Designing a nanobody against a ribonuclease P protein

The target is the protein component of ribonuclease P from Chloroflexota: MEKKFRLRKSKDFLQFRSGRKTYSDQLLRILFRFNCTSFSRVGFSVGKNVGNAVTRNRIKRRLREIVVLSDLLSSFQGDLIIIAKPNSGKSSFDDIRNSLISLVKRI

The starting binder is a 115-residue nanobody: QVQLQESGGGLVQPGGSLRLSCAASGSLLSIDSVGWYRQPPGKQREWVATISRSGRTLYADSVKGRFAISRDNAKNTVYLQMNDLKPEDTAVYYCNAYQKDEESWGQGTQVTVSS

Predicted structure:
Amino acid sequence: MEKKFRLRKSKDFLQFRSGRKTYSDQLLRILFRFNCTSFSRVGFSVGKNVGNAVTRNRIKRRLREIVVLSDLLSSFQGDLIIIAKPNSGKSSFDDIRNSLISLVKRI
Amino acid sequence: QVQLQESGGGLVQPGGSLRLSCAASGSLLSIDSVGWYRQPPGKQREWVATISRSGRTLYADSVKGRFAISRDNAKNTVYLQMNDLKPEDTAVYYCNAYQKDEESWGQGTQVTVSS
């Protein structure tokens, strides 16, 4: 996934402190904001509460794969942060994918 | 905030089945997801299953193939069908729901699988 489609810097995440829409299920939480660009961007937040470094890296990789394989950035216009909850560390790829797709449909 | 009430818990022998119910105040159509959690004796609460507003189902690996979550929008109720029960499934079972980012919990129902 090209860097221009990624929210990577701390300042990108800080803009989500206000003016956002938020949706959750038992595996994930998403934050959405309109942006001023012609394309959508995505950021990932996988904290220590999800598991050890191996687990966190696996979950982050799975989320990136889902975004690419599902063409998720075509489903909305704006900036999206995907936040993993601890349960996602105990879930299959397909369950994480189904969670993310269901949440994005609410935007 | 939605109110949730679990029912259907009880004592069952290993290999048996139970169906739990989670009745919601108001319409299930306004609820984004309903999940089941369980808290085994002396352990932390753990996620079991989720059903989304559109009917997508998600399961923890430990219950796949044995448990089935479903919803009945007319009755505003979510069900957890638990088959092939094992002693390790013994826990207090809670349902919860998300309405956007707002989380609500039921009071819990005890499931005991005797060995």

The site combines target strand residues (Thr22 to Ser24, Arg29), a loop (Asp25 to Leu27) and a helical face running from Asp95 to Arg106. The nanobody meets it with all three CDR loops and part of its framework. Numbering is sequential along each chain and follows no antibody scheme. All structures and binding outcomes here are computed, and none has been measured. Each candidate makes one replacement in the working design, the best so far, and is compared with it.

What does S52F do in CDR2? Prediction: it is damaging. Binder Ser52 only grazes target Ser102, and with phenylalanine the complex can no longer be modelled with confidence. The large ring may not fit in these surroundings.

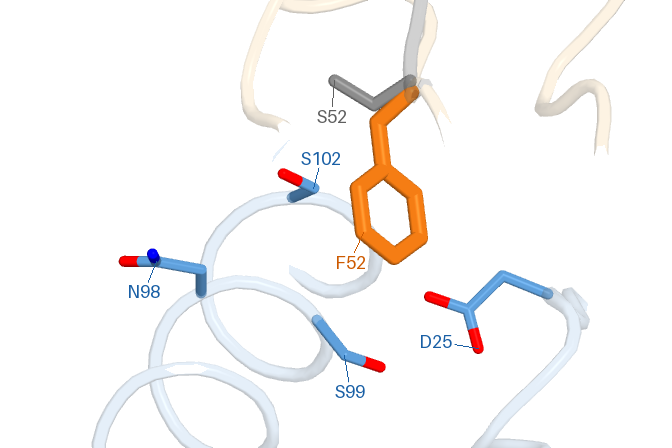
S52F is laid onto the earlier pose near target Asp25, Asn98, Ser99 and Ser102, with the old side chain gray, the new one orange and the target's residues blue. Dashes in these pictures mark polar contacts in a single prediction; the text follows the consensus of the predictions, so the two can differ.

How does L58P fare, also in CDR2? Prediction: the candidate is at a disadvantage. Binder Leu58 rests against target Leu27, Asp95, Asn98 and Ser99, while proline yields no reliable complex. Its ring restricts the backbone and removes an amide hydrogen, which may distort this stretch.

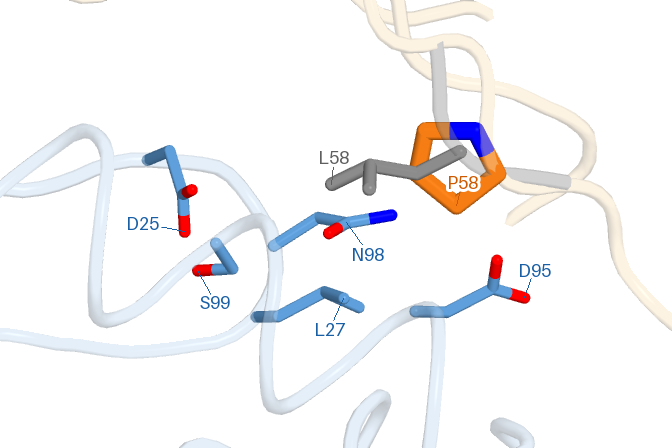
L58P is shown with target Leu27, Asp95, Asn98 and Ser99.

What about Y98K in CDR3? Prediction: the replacement is damaging. Binder Tyr98 lies across target Ser24, Asp25 and Gln26 and hydrogen bonds to Lys85. Lysine leaves the pose uncertain, perhaps because it trades a flat ring for a positive charge near another lysine.

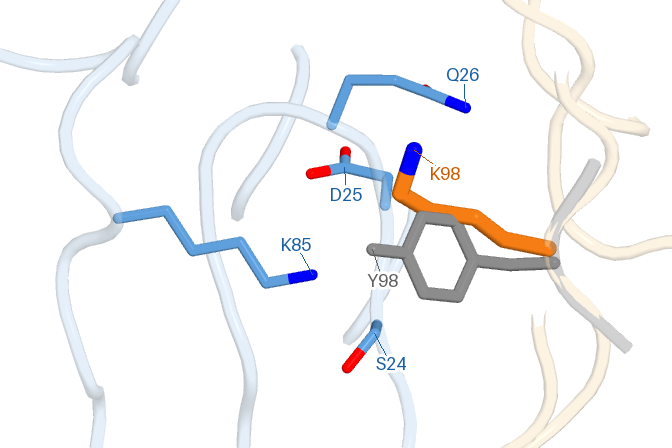
Y98K is overlaid on the earlier pose beside target Ser24, Asp25, Gln26 and Lys85.

What happens with L58A? Prediction: it is advantageous, and it enters the working design. Of the leucine's partners, alanine keeps only target Asp95. Lost contacts do not explain a gain, but a small side chain may let CDR2 settle more easily against the mostly polar helix face.

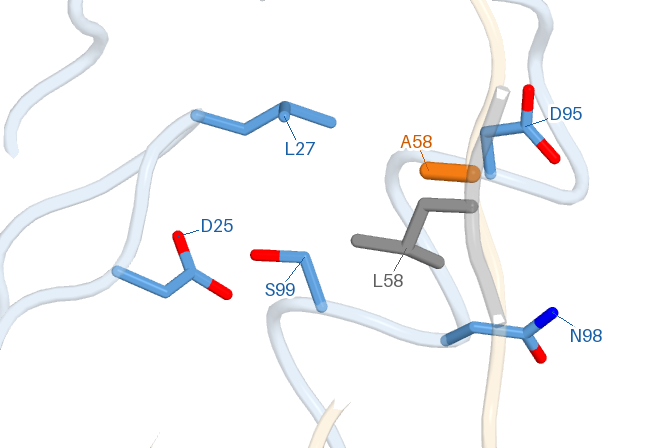
L58A appears with target Leu27, Asp95, Asn98 and Ser99.

How does CDR2 respond to T50I? Prediction: the change is severely damaging. Binder Thr50 touches target Gln26 and hydrogen bonds to it. Isoleucine is larger and has no hydroxyl to offer, and no dependable pose emerges.

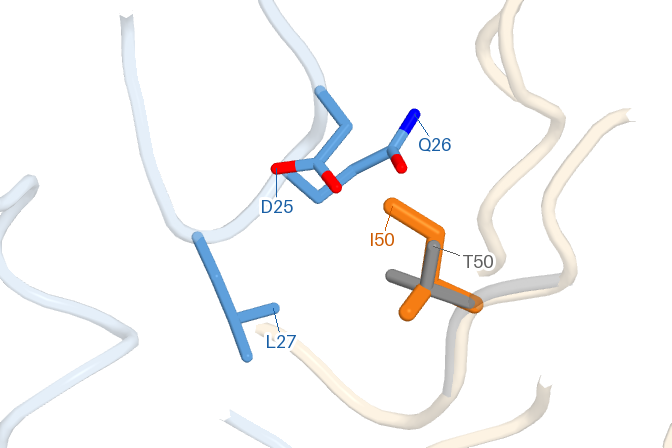
T50I is placed on the earlier pose near target Asp25, Gln26 and Leu27.

What is the effect of A58V? Prediction: it does heavy damage. Binder Ala58 sits against target Asp95, and with valine the binding mode becomes uncertain. Since the larger leucine supports a pose, the trouble may be valine's branching close to the backbone more than its size.

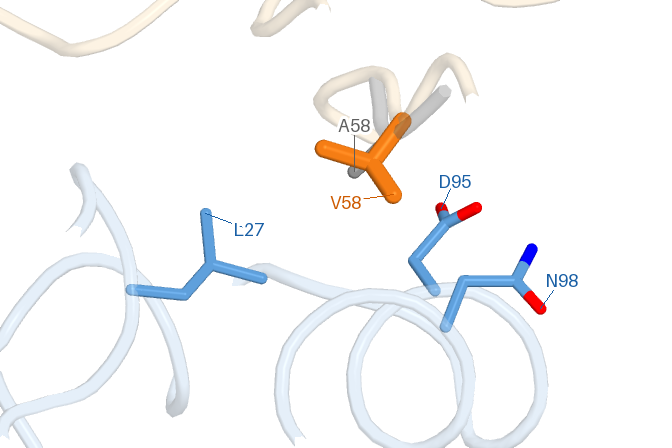
A58V is shown beside target Leu27, Asp95 and Asn98.

What does D101N do in CDR3? Prediction: it is very damaging. Binder Asp101 touches target Thr22, hydrogen bonds to Ser24 and forms a salt bridge with Arg29. Asparagine has almost the same shape yet gives no convincing complex, which suggests that the negative charge matters.

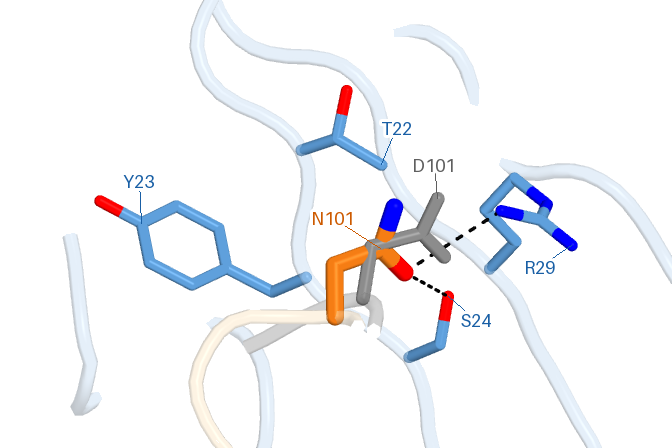
D101N appears with target Thr22, Tyr23, Ser24 and Arg29.

How does V34S fare in CDR1? Prediction: the damage is large. Binder Val34 hardly reaches target Gln26, so its contacts do not explain why serine leaves the pose unresolved. This position usually faces a nanobody's core, where a small polar residue could loosen the support for CDR1.

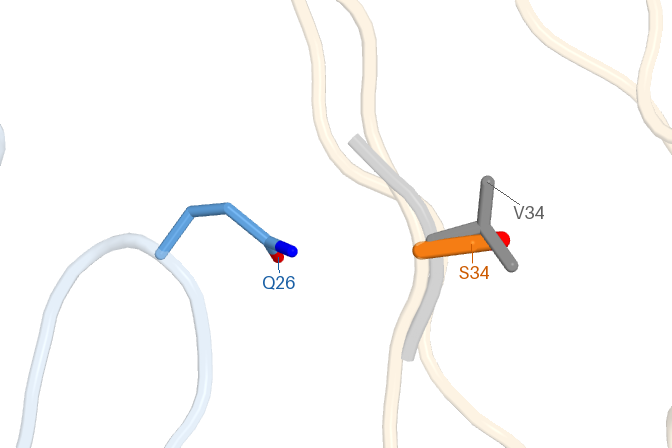
V34S is overlaid on the earlier pose near target Gln26.

What about R56P in CDR2? Prediction: the replacement is advantageous and is carried forward. Binder Arg56 touches and hydrogen bonds to target Asn98, but it also sits near the like charge of target Lys105. Proline keeps the packing and gives up the hydrogen bond, while binder Ser54 gains one to target Ser102. Relief of repulsion and a stiffer loop may both contribute.

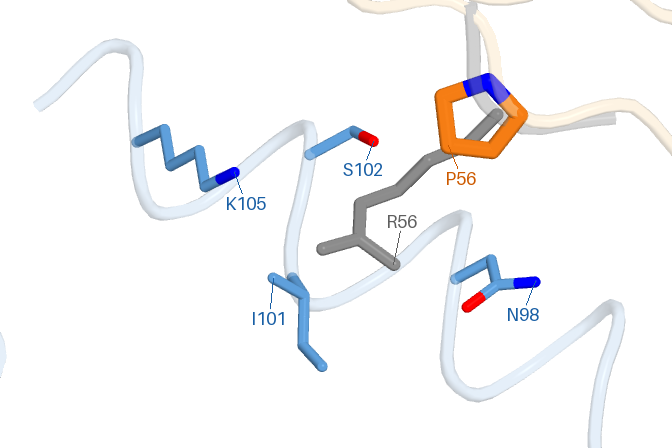
R56P is shown with target Asn98, Ile101, Ser102 and Lys105.

What happens with D101Y? Prediction: it is severely damaging. The binder's aspartate pairs with target Arg29 and Ser24, and tyrosine produces no trustworthy pose. Like asparagine it is neutral, so the missing salt bridge is the likely common cause, with bulk a possible extra cost.

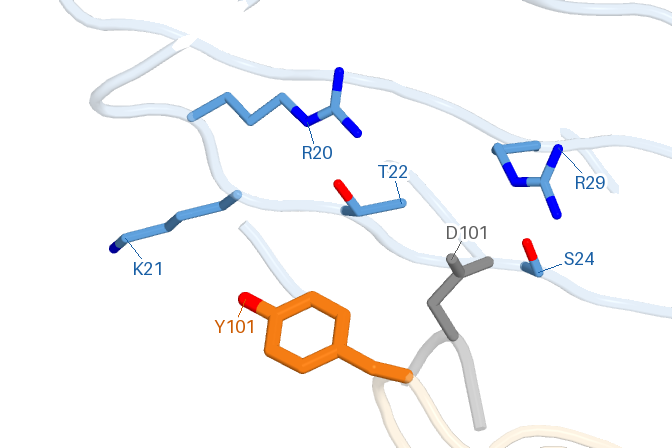
D101Y is laid onto the earlier pose near target Thr22, Ser24 and Arg29.

How does CDR1 respond to S33R? Prediction: the candidate suffers heavy damage. Binder Ser33 nestles against target Asp25 and hydrogen bonds to Gln26. Arginine could in principle pair with that aspartate, but the complex becomes uncertain, probably because the space suits only a short side chain.

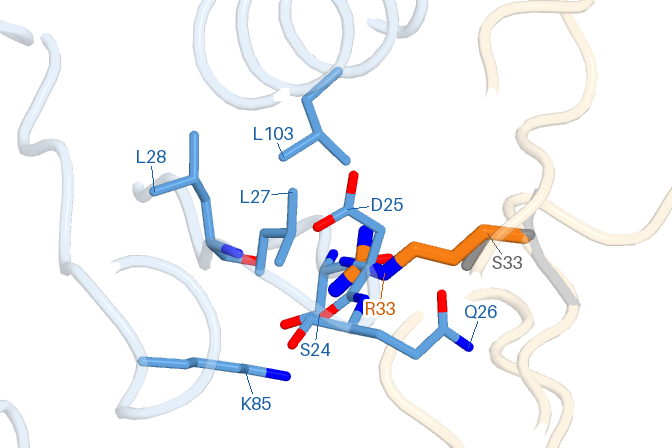
S33R is placed on the earlier pose among target Ser24, Asp25, Gln26, Leu27 and Lys85.

What does S52F do now, alongside L58A/R56P? Prediction: it is advantageous, and the working design takes it on. Where serine only skims target Ser102, the ring lies against target Asp25, Asn98 and Ser99. Binder Ser54 adds packing and a backbone hydrogen bond with target Ser102, while binder Tyr59 and Lys64 lose their backbone hydrogen bond and salt bridge, respectively, to target Asp95.

The same replacement is damaging in the starting design, so its value depends on its neighbours. The smaller residues at binder positions 56 and 58 may make room for the ring, though no candidate separates their roles.

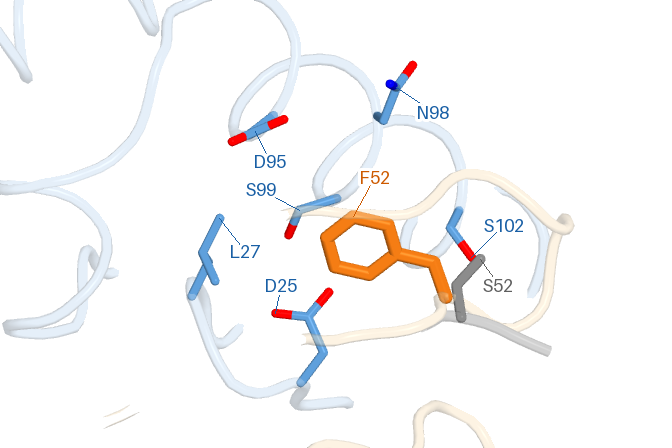
S52F is shown with target Asp25, Asn98, Ser99 and Ser102.

What is the effect of K100N in CDR3? Prediction: it is tolerated, with no clear gain, so lysine stays. Asparagine gives up the lysine's packing on target Tyr23 and adds a hydrogen bond to target Arg106. The hydrogen bond between the binder's backbone and that of target Ser24 persists, and may be what counts most here.

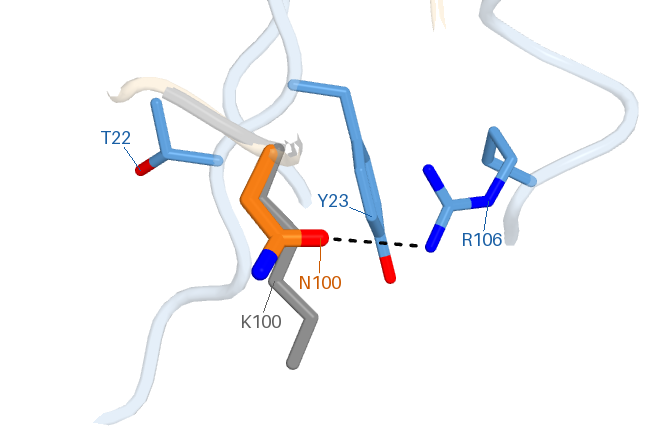
K100N appears with target Thr22, Tyr23 and Arg106.

How does K100L fare? Prediction: this replacement is neutral and is not kept. Leucine preserves both the packing on target Tyr23 and the backbone bond to Ser24. Charged, polar and nonpolar side chains perform about equally here, as one might expect of a main-chain contact.

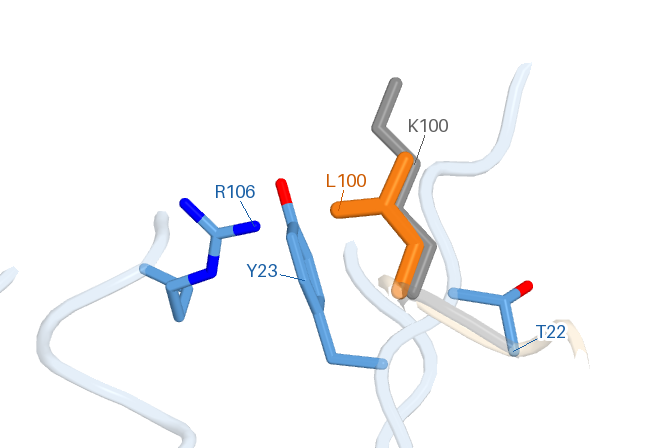
K100L is shown beside target Thr22, Tyr23 and Arg106.

What about D32K in CDR1? Prediction: it is highly damaging. Binder Asp32 lies against target Arg106 and forms a salt bridge with it. Lysine gives no reliable pose, plausibly because it turns that attraction into repulsion.

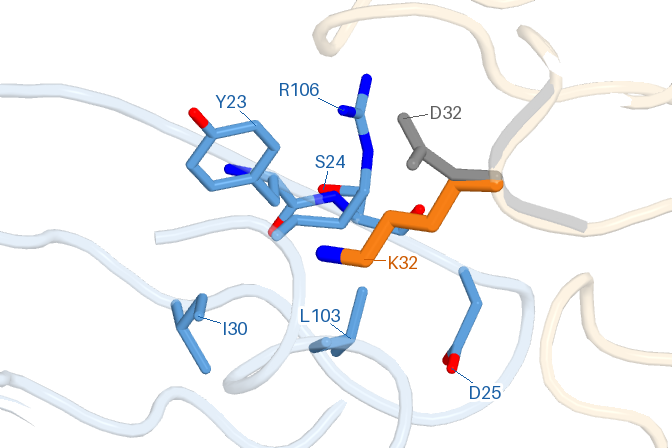
D32K is overlaid on the earlier pose near target Tyr23, Asp25, Leu103 and Arg106.

What happens with T50L? Prediction: the damage is severe. Leucine touches target Gln26 and Leu27 but lacks the threonine's hydrogen bond to Gln26. Binder Tyr37 also loses its hydrogen bond to target Asn87, and binder Trp47 its contact with target Leu27. Together with the isoleucine result, this suggests that added hydrophobic bulk is a poor substitute for a small polar group.

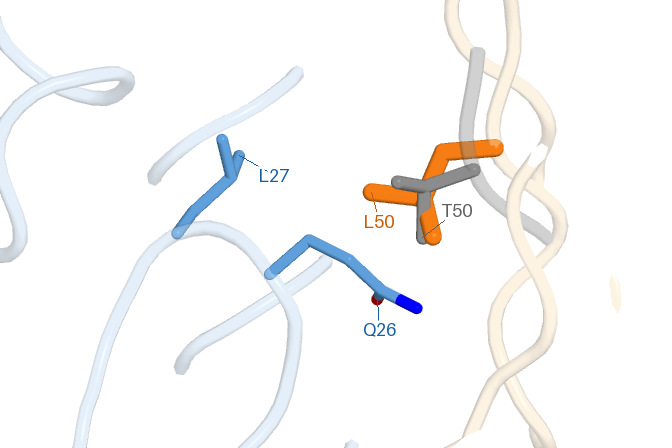
T50L appears with target Gln26 and Leu27.

How does CDR1 respond to G35D? Prediction: the replacement is very damaging. Binder Gly35 only brushes target Gln26, and aspartate leaves the complex poorly defined. That faint contact explains little, but a charged side chain may crowd the space the glutamine occupies.

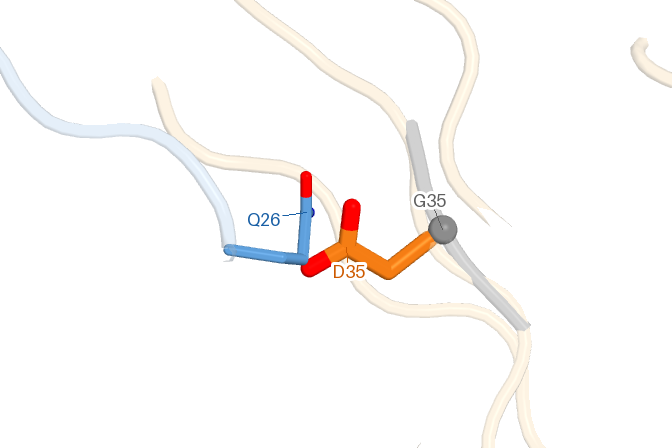
G35D is laid onto the earlier pose near target Gln26.

What does N96H do in CDR3? Prediction: it is tolerated without improving matters, and asparagine remains. Histidine keeps the hydrogen bond to target Gln26 and adds some packing against it. Either polar side chain seems able to do the job.

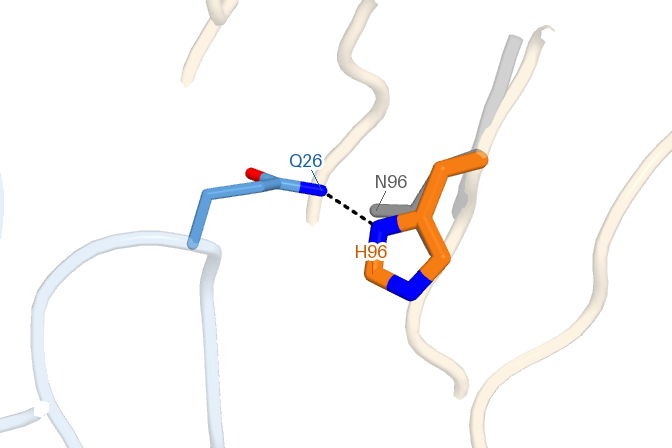
N96H is shown with target Gln26.

The best design overall carries S52F/R56P/L58A, all in CDR2. It is predicted to be far better than the start, and its interface is modelled with confidence.

Its sequence is: QVQLQESGGGLVQPGGSLRLSCAASGSLLSIDSVGWYRQPPGKQREWVATIFRSGPTAYADSVKGRFAISRDNAKNTVYLQMNDLKPEDTAVYYCNAYQKDEESWGQGTQVTVSS

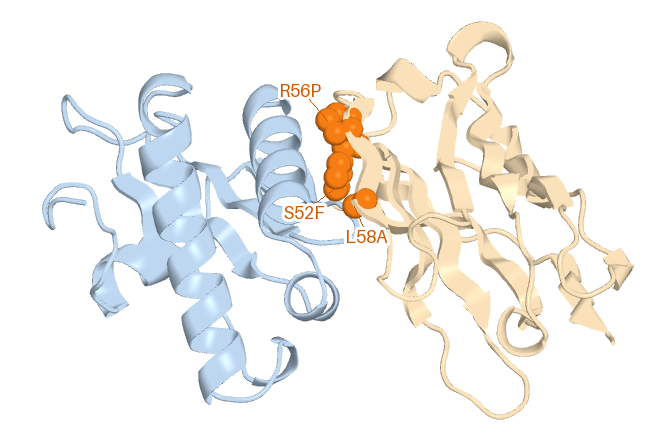
The whole final complex is shown with the target pale blue, the binder pale orange and the side chains that differ from the start as orange spheres.

The predictions favor a binder that surrounds target Gln26 with hydrogen-bonding partners: a small Ser33 and Thr50, and asparagine or histidine at position 96. Binder Tyr37, Trp47 and Tyr98 supply aromatic packing around them, though only Tyr98 is varied here. The predictions also favor two acidic anchors, binder Asp32 for target Arg106 and binder Asp101 for target Arg29. Binder position 100 bonds through its backbone and accepts lysine, asparagine or leucine.

Against the target's helix, the preferred arrangement is a compact, uncharged Pro56 and Ala58 on the binder, with Ser54 hydrogen bonding to target Ser102. Phenylalanine at binder position 52 is favored with those two replacements in place, and disfavored in the starting design.

On the binder, the predictions argue against neutralizing Asp101, putting lysine at 32 or 98, adding bulk or charge at 33 or 35, or placing larger hydrophobic residues at 50. They also disfavor proline or valine at 58 and serine in place of Val34, a reminder that residues with little target contact can still matter.